The target is a DUF3168 domain-containing protein from Lachnospiraceae.

Target sequence: MEPQQMLFTYLLTALRGKGYSVYDGALPLEDTPYPFIYLGDSQTVDENRKQVVQGMVYQTIHIWHNKESQRGTVSTIVLDVKMVCRELERQSGWIFSECSSQILPDNTTNKPLMHAVIEAGFKF

Starting minibinder sequence: MTREERREYDRLQRNEARELGEVEAAMAAVRAAAEPGDERAEKKLQRLAFKRRTVLDAYSFRLQRLMERVAQ

Backbone model:
């Protein structure tokens, strides 16, 4: 299985197994309950300059909630995502070497949302 | 930065501007047509805001990966 597909499938299965609403591809329907997780952009990058046969695979993970007061709930989901990533490292031999995360209110619309984004990176 | 890396950077910038512009134009159109308190319009705007954020984050991470390769 290709690294991008493996990472995507693992994240989808593991996060749904924790009881989360997880979506991918097309954005969820407009009445989708909050909170939800969206598996976004994915990329595989080789280390070309050194001619080394190894690479990185990345998956962007979005978390949305419909209330600013739910920052604690969003933070819990972020921690669960990071724990799922650590478990993949243990199961696969991939190295979980990149993780960035940010939790911010999103005031783009009249009804503020809480948004977190995580980029999970793995060396394979 | 090599010529190839500069071309990739320019392509990322052009593609981001196009995709973001499309989403933002759609949001502006919904706002222009909406009457006050239009719940259907608000849900549509929320949808487009999701799309806008996913475009922004995707290109932010693509650029980050390019810059990491440039630094190697």
């Amino acid at each position: 299985m290709e690294p991008q597909q493996m990472l995507f499938t693992y994240l989808l299965t593991a996060l749904r197994g924790k009881g989360y609403s997880v979506y991918d591809g097309a954005l969820p329907l407009e009445d989708t309950p909050y909170p939800f997780i969206y598996l976004g952009d994915s990329q595989t990058v080789d280390e070309n300059r050194k001619q080394v046969v190894q690479g990185m695979v990345y998956q962007t993970i979005h978390i949305w909630h419909n209330k600013e007061s739910q920052r604690g709930t969003v933070s819990t989901i972020v921690l669960d995502v990071k724990m799922v990533c650590r478990e993949l490292e243990r199961q696969s031999g991939w190295i979980f070497s990149e993780c960035s995360s940010q939790i911010l209110p999103d005031n783009t619309t009249n009804k503020p949302l809480m948004h977190a984004v995580i980029e999970a990176g793995f060396k394979f | 930065m090599t010529r190839e890396e500069r071309r990739e950077y320019d392509r990322l910038q052009r593609n981001e501007a196009r995709e973001l512009g499309e989403v933002e134009a759609a949001m502006a159109a919904v706002r222009a047509a909406a009457e006050p308190g239009d719940e259907r319009a608000e849900k549509k705007l929320q949808r487009l805001a999701f799309k806008r954020r996913t475009v922004l984050d995707a290109y932010s991470f693509r650029l980050q990966r390019l810059m990491e390769r440039v630094a190697q």

All structures were computed rather than measured, as was every verdict on whether a substitution strengthened, weakened or maintained binding.

Round 1 combined E5A in the binder's first helix with R65G in its second, and the variant badly underperformed the starting baseline in silico. E5 had only grazed the target, whereas R65 had formed salt bridges with target D41 and E119, hydrogen-bonded to Q43 and rested against Y58. No reliable complex emerged. Glycine lacks a side chain and tends to destabilize helices, making R65G the likelier cause.

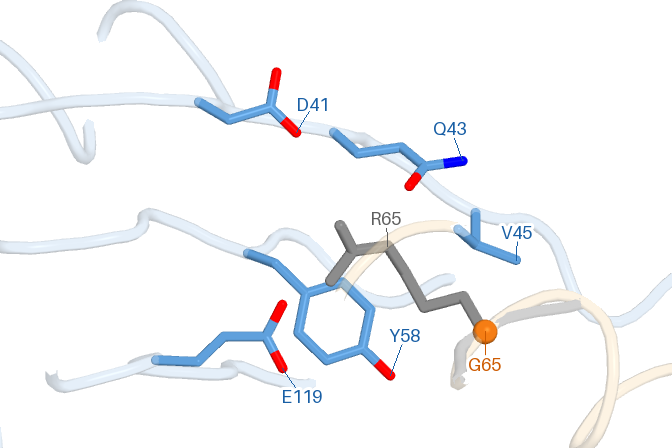
R65G, with the old side chain in gray, the new residue in orange, and target D41, Q43, Y58 and E119 in blue. The close-ups each come from a single predicted structure, whose polar contacts are dashed; the discussion ignores those that don't recur across predictions.

Round 2 made R47A in the second helix, and the modelled interaction became much weaker. The arginine had hydrogen-bonded to the backbone of target P28 and L29 and lain against P28 and E30. Alanine's methyl group cannot donate such bonds, which may explain why the binder could no longer be placed with confidence.

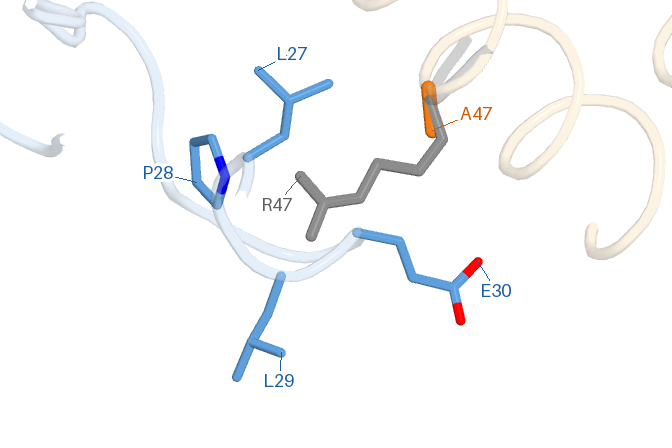
R47A beside target L27, P28, L29 and E30.

Round 3 paired R47Q with F61Y, further along the same helix, giving a far poorer predicted binder. Glutamine shortened and neutralized the side chain facing the target's P28 loop, while tyrosine added a hydroxyl to a ring that had covered target T60, V117 and E119. With no dependable model of the complex, either could have been responsible.

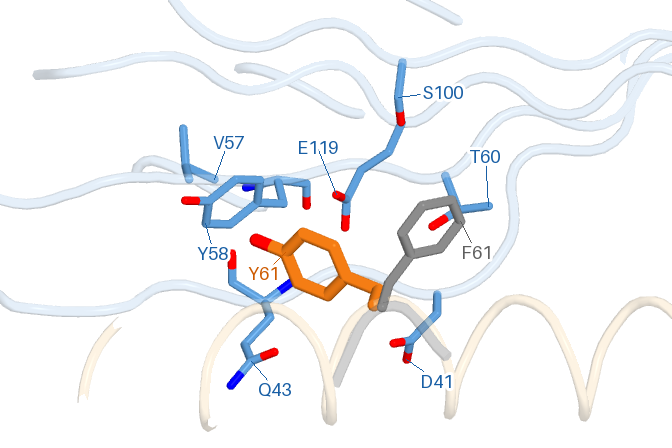
F61Y near target Y58, T60 and E119.

Round 4 introduced Q46E and E68R, both in the second helix, and was predicted to boost binding greatly. Binder E46 kept the glutamine's hydrogen bond to target Y34, adding a salt bridge to K111 and packing against L113. Position 68, previously without a lasting partner, formed a salt bridge with target E98. Both new charges complemented the target, so neither could take sole credit. The pair entered the baseline.

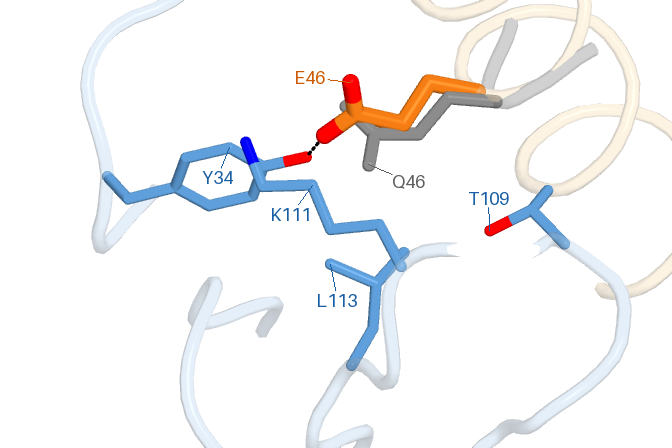
Q46E among target Y34, T109, K111 and L113.

Round 5 tested R65Q with Q72H at the binder's C-terminus, and predicted binding fell sharply. Q72 had only brushed target E47, but R65 had paired with target E119 through a charge that glutamine lacks. That loss was a plausible contributor, although the variant's placement was too uncertain to confirm it.

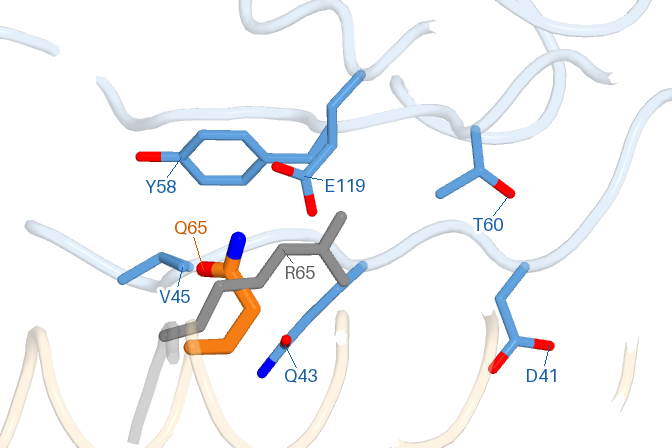
R65Q near target Q43, Y58 and E119.

In round 6, R62I and R65K together underperformed the baseline by a wide margin in silico. Isoleucine removed the charge that had linked binder R62 to target D41. Lysine kept the charge at 65 but not arginine's broad hydrogen-bonding group. No trustworthy binding geometry was found, and the two effects remained entangled.

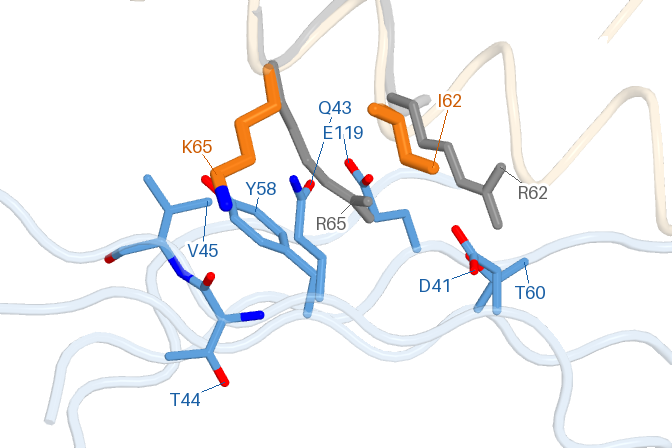
R62I and R65K facing target D41, Q43, Y58 and E119.

Round 7 made R53S, midway along the second helix, and produced a better predicted binder that became the baseline. Arginine had leaned on target W64 and H115 without a salt bridge; serine only skimmed these residues and D106. Removing a bulky, unpaired charge may have helped in this setting, though the contacts alone did not explain the gain.

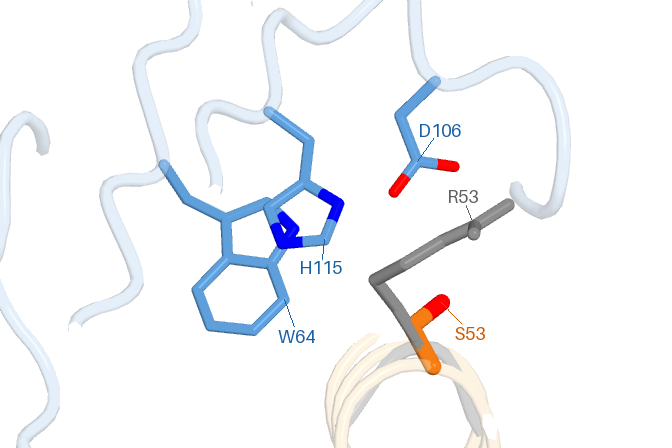
R53S beside target W64, D106 and H115.

Round 8 placed T2Y near the binder's N-terminus and left predicted binding essentially unchanged. Neither residue engaged the target consistently, so the ring apparently had little to contribute. The baseline kept T2.

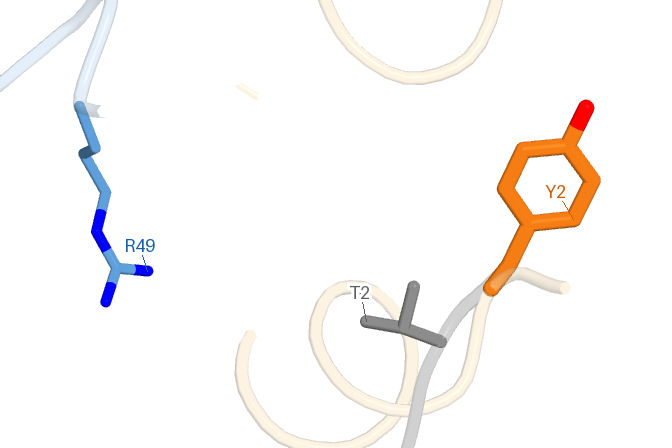
T2Y with target R49.

Round 9 combined F50T and R62K in the second helix and was predicted to diminish binding severely. F50 had nestled among target L27, Y34, F36, W64 and L113, a hydrophobic patch that small, polar threonine would fill poorly. R62 had engaged target D41, Q43 and the S42 backbone, a network lysine might not reproduce. The variant had no convincing docked arrangement, and both losses may have mattered.

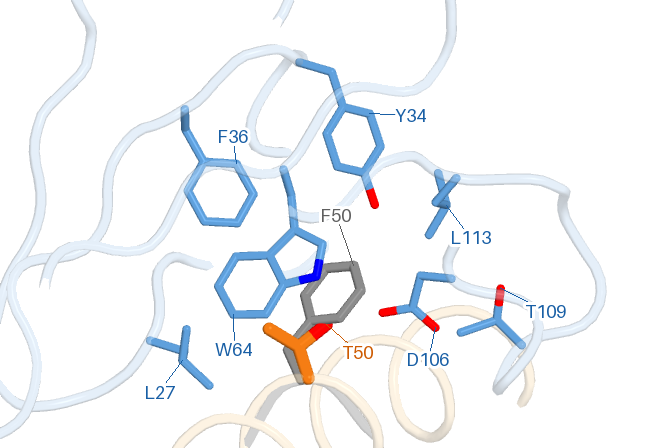
F50T among target L27, Y34, F36, W64 and L113.

Round 10 brought K44R and D57Y into the second helix, and the variant outperformed the baseline in silico. Position 44 went from no persistent contact to a glancing one with target L29. Y57 retained the aspartate's packing against target H62 and V117, reached H115 and hydrogen-bonded to Q102. A broad ring with a polar tip seemed well suited to this strand surface, though its effect was not isolated. Binder E46 and F50 also gained packing against target T32. Both substitutions were carried forward.

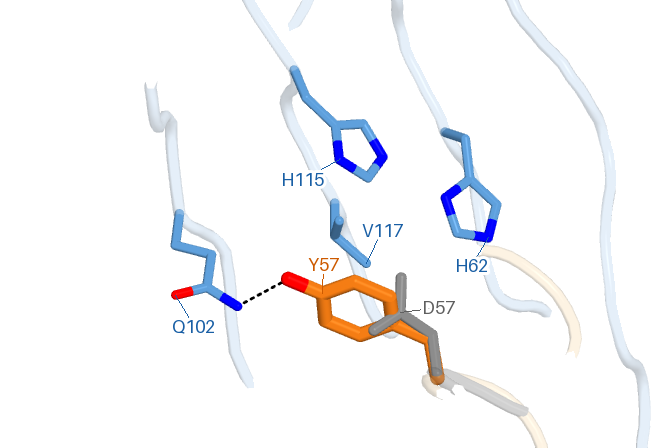
D57Y against target H62, Q102, H115 and V117.

With R65I and Q72R in round 11, the modelled interaction got weaker. Isoleucine still touched target Y58 but gave up the hydrogen bond to Q43 and the salt bridge to E119. Binder E46 also lost contact with target T32. A new salt bridge from binder R72 to target E47 apparently did not compensate.

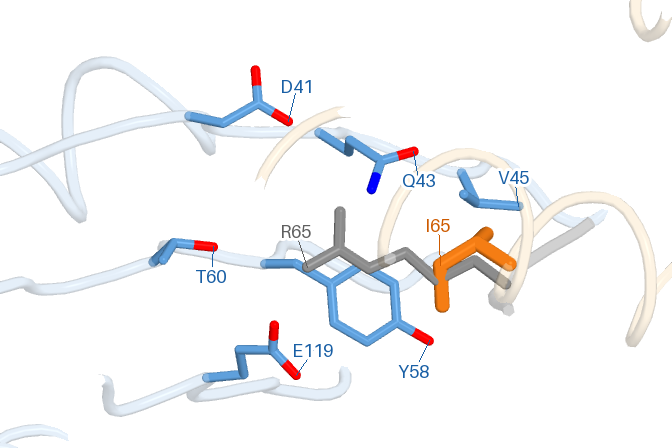
R65I near target Q43, Y58 and E119.

Round 12 tried K43V and R47G, yielding a poorer predicted binder. Position 43, early in the second helix, was peripheral with either side chain. R47 had packed against target L27 and T32 and hydrogen-bonded to T32 and the P28 backbone, whereas glycine scarcely reached that loop. Binder E46 lost its hold on T32 as well. As in rounds 2 and 3, the result suggested that R47 anchored the loop.

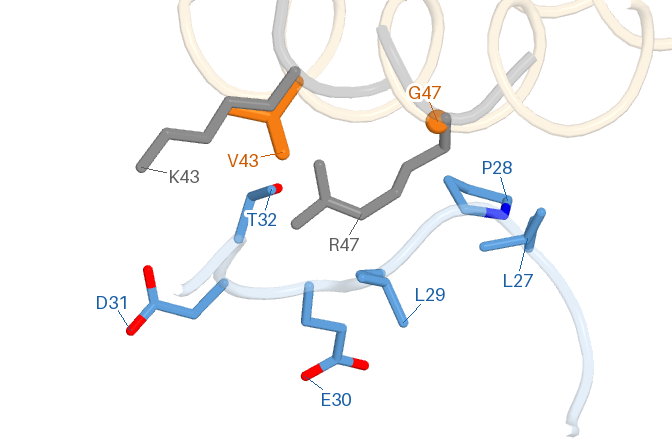
K43V and R47G along target L27 to T32.

Round 13 coupled K43G with the reversion S53R, and the variant roughly matched the baseline in silico. Position 43 had little contact to lose. Arginine traded serine's packing on target W64 for contact with H115 and a salt bridge to D106, while binder E46 lost contact with target T32. These changes may have offset one another, and serine's earlier advantage seemed to depend on context. Neither substitution was kept.

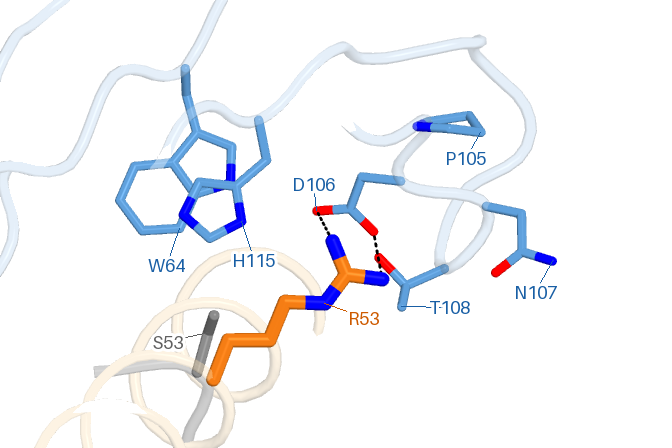
S53R near target W64, D106 and H115.

Round 14 made R65M and Q72K, and the modelled interaction weakened greatly. Methionine preserved packing against target Y58 but not the polar links to Q43 and E119. Binder K72 paired with target E47, while binder E46 lost its salt bridge to target K111. Again, a terminal positive charge did not appear to make up for a nonpolar residue at 65.

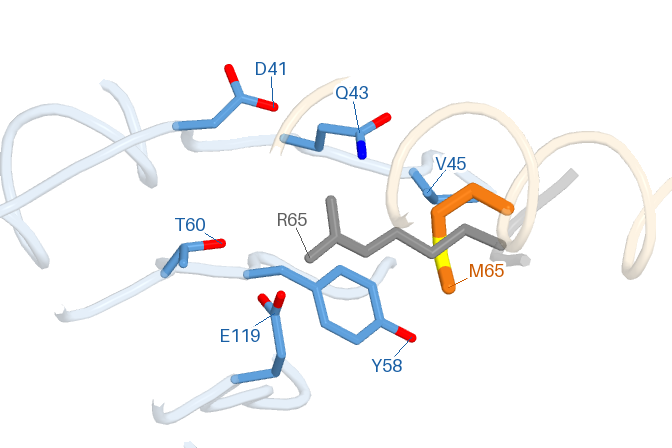
R65M near target Q43, Y58 and E119.

Round 15 joined A49L in the second helix with R65Q, and predicted binding held about level. Alanine had touched only target T108; leucine also reached W64, D106 and T109. Q65 lost the salt bridge to target E119 but hydrogen-bonded to Y58. The larger leucine may have offset that loss, although round 5, which also contained R65Q, differed in both baseline and partner substitution. The baseline stood.

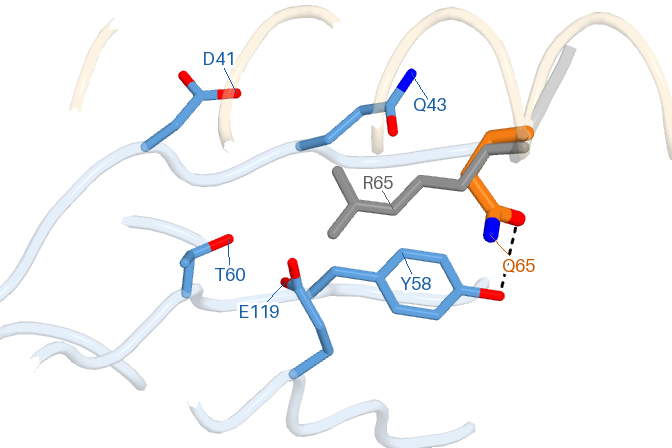
R65Q beside target Q43, Y58, T60 and E119.

Round 16 tested R44Y, which made no appreciable difference to predicted binding. Arginine's light touch on target L29 disappeared, and tyrosine found no stable partner, suggesting that position 44 mattered little. R44 was retained.

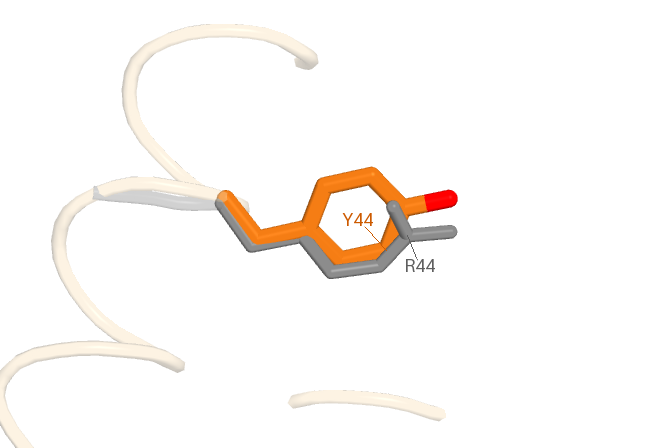
R44Y on the binder.

The best design was the round 10 baseline, carrying K44R, Q46E, R53S, D57Y and E68R. It was a far better predicted binder than the starting sequence.

Final sequence: MTREERREYDRLQRNEARELGEVEAAMAAVRAAAEPGDERAEKRLERLAFKRSTVLYAYSFRLQRLMRRVAQ

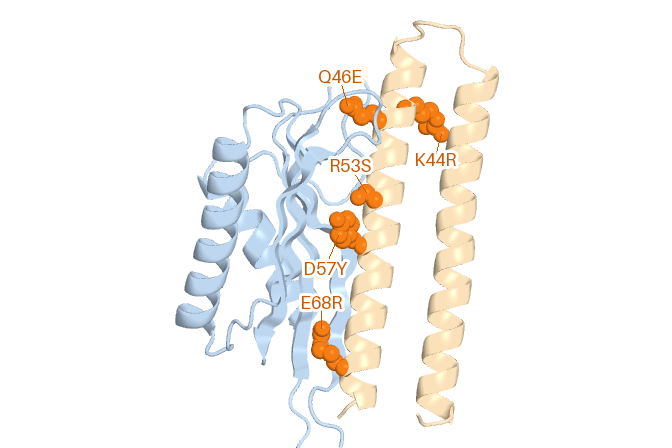
The whole final complex, with the target in pale blue, the binder in pale orange and side chains that differ from the start as orange spheres.

For this target, the predictions favor a binder helix with aromatic residues along its contact face and charged anchors on either side. F50 fills the hydrophobic patch around target F36 and W64, Y57 covers H62 and V117 while bonding to Q102, and F61 lies over T60 and V117. On one side, E46 complements target K111 and Y34, and R47 holds the loop from L27 to T32. On the other, R62 and R65 meet target D41 and E119. Small residues suffice at binder positions 49 and 53, though larger ones were tolerated in combination. R68 arrived with a large predicted gain but was not among the final interface contacts.

The predictions disfavor shortening R47 or making position 65 nonpolar and, less certainly because the evidence came from paired substitutions, replacing F50 or R62. They offer no reward for tyrosine at peripheral positions 2 and 44, or for trading the polar network of R65 for a salt bridge at the binder's tail.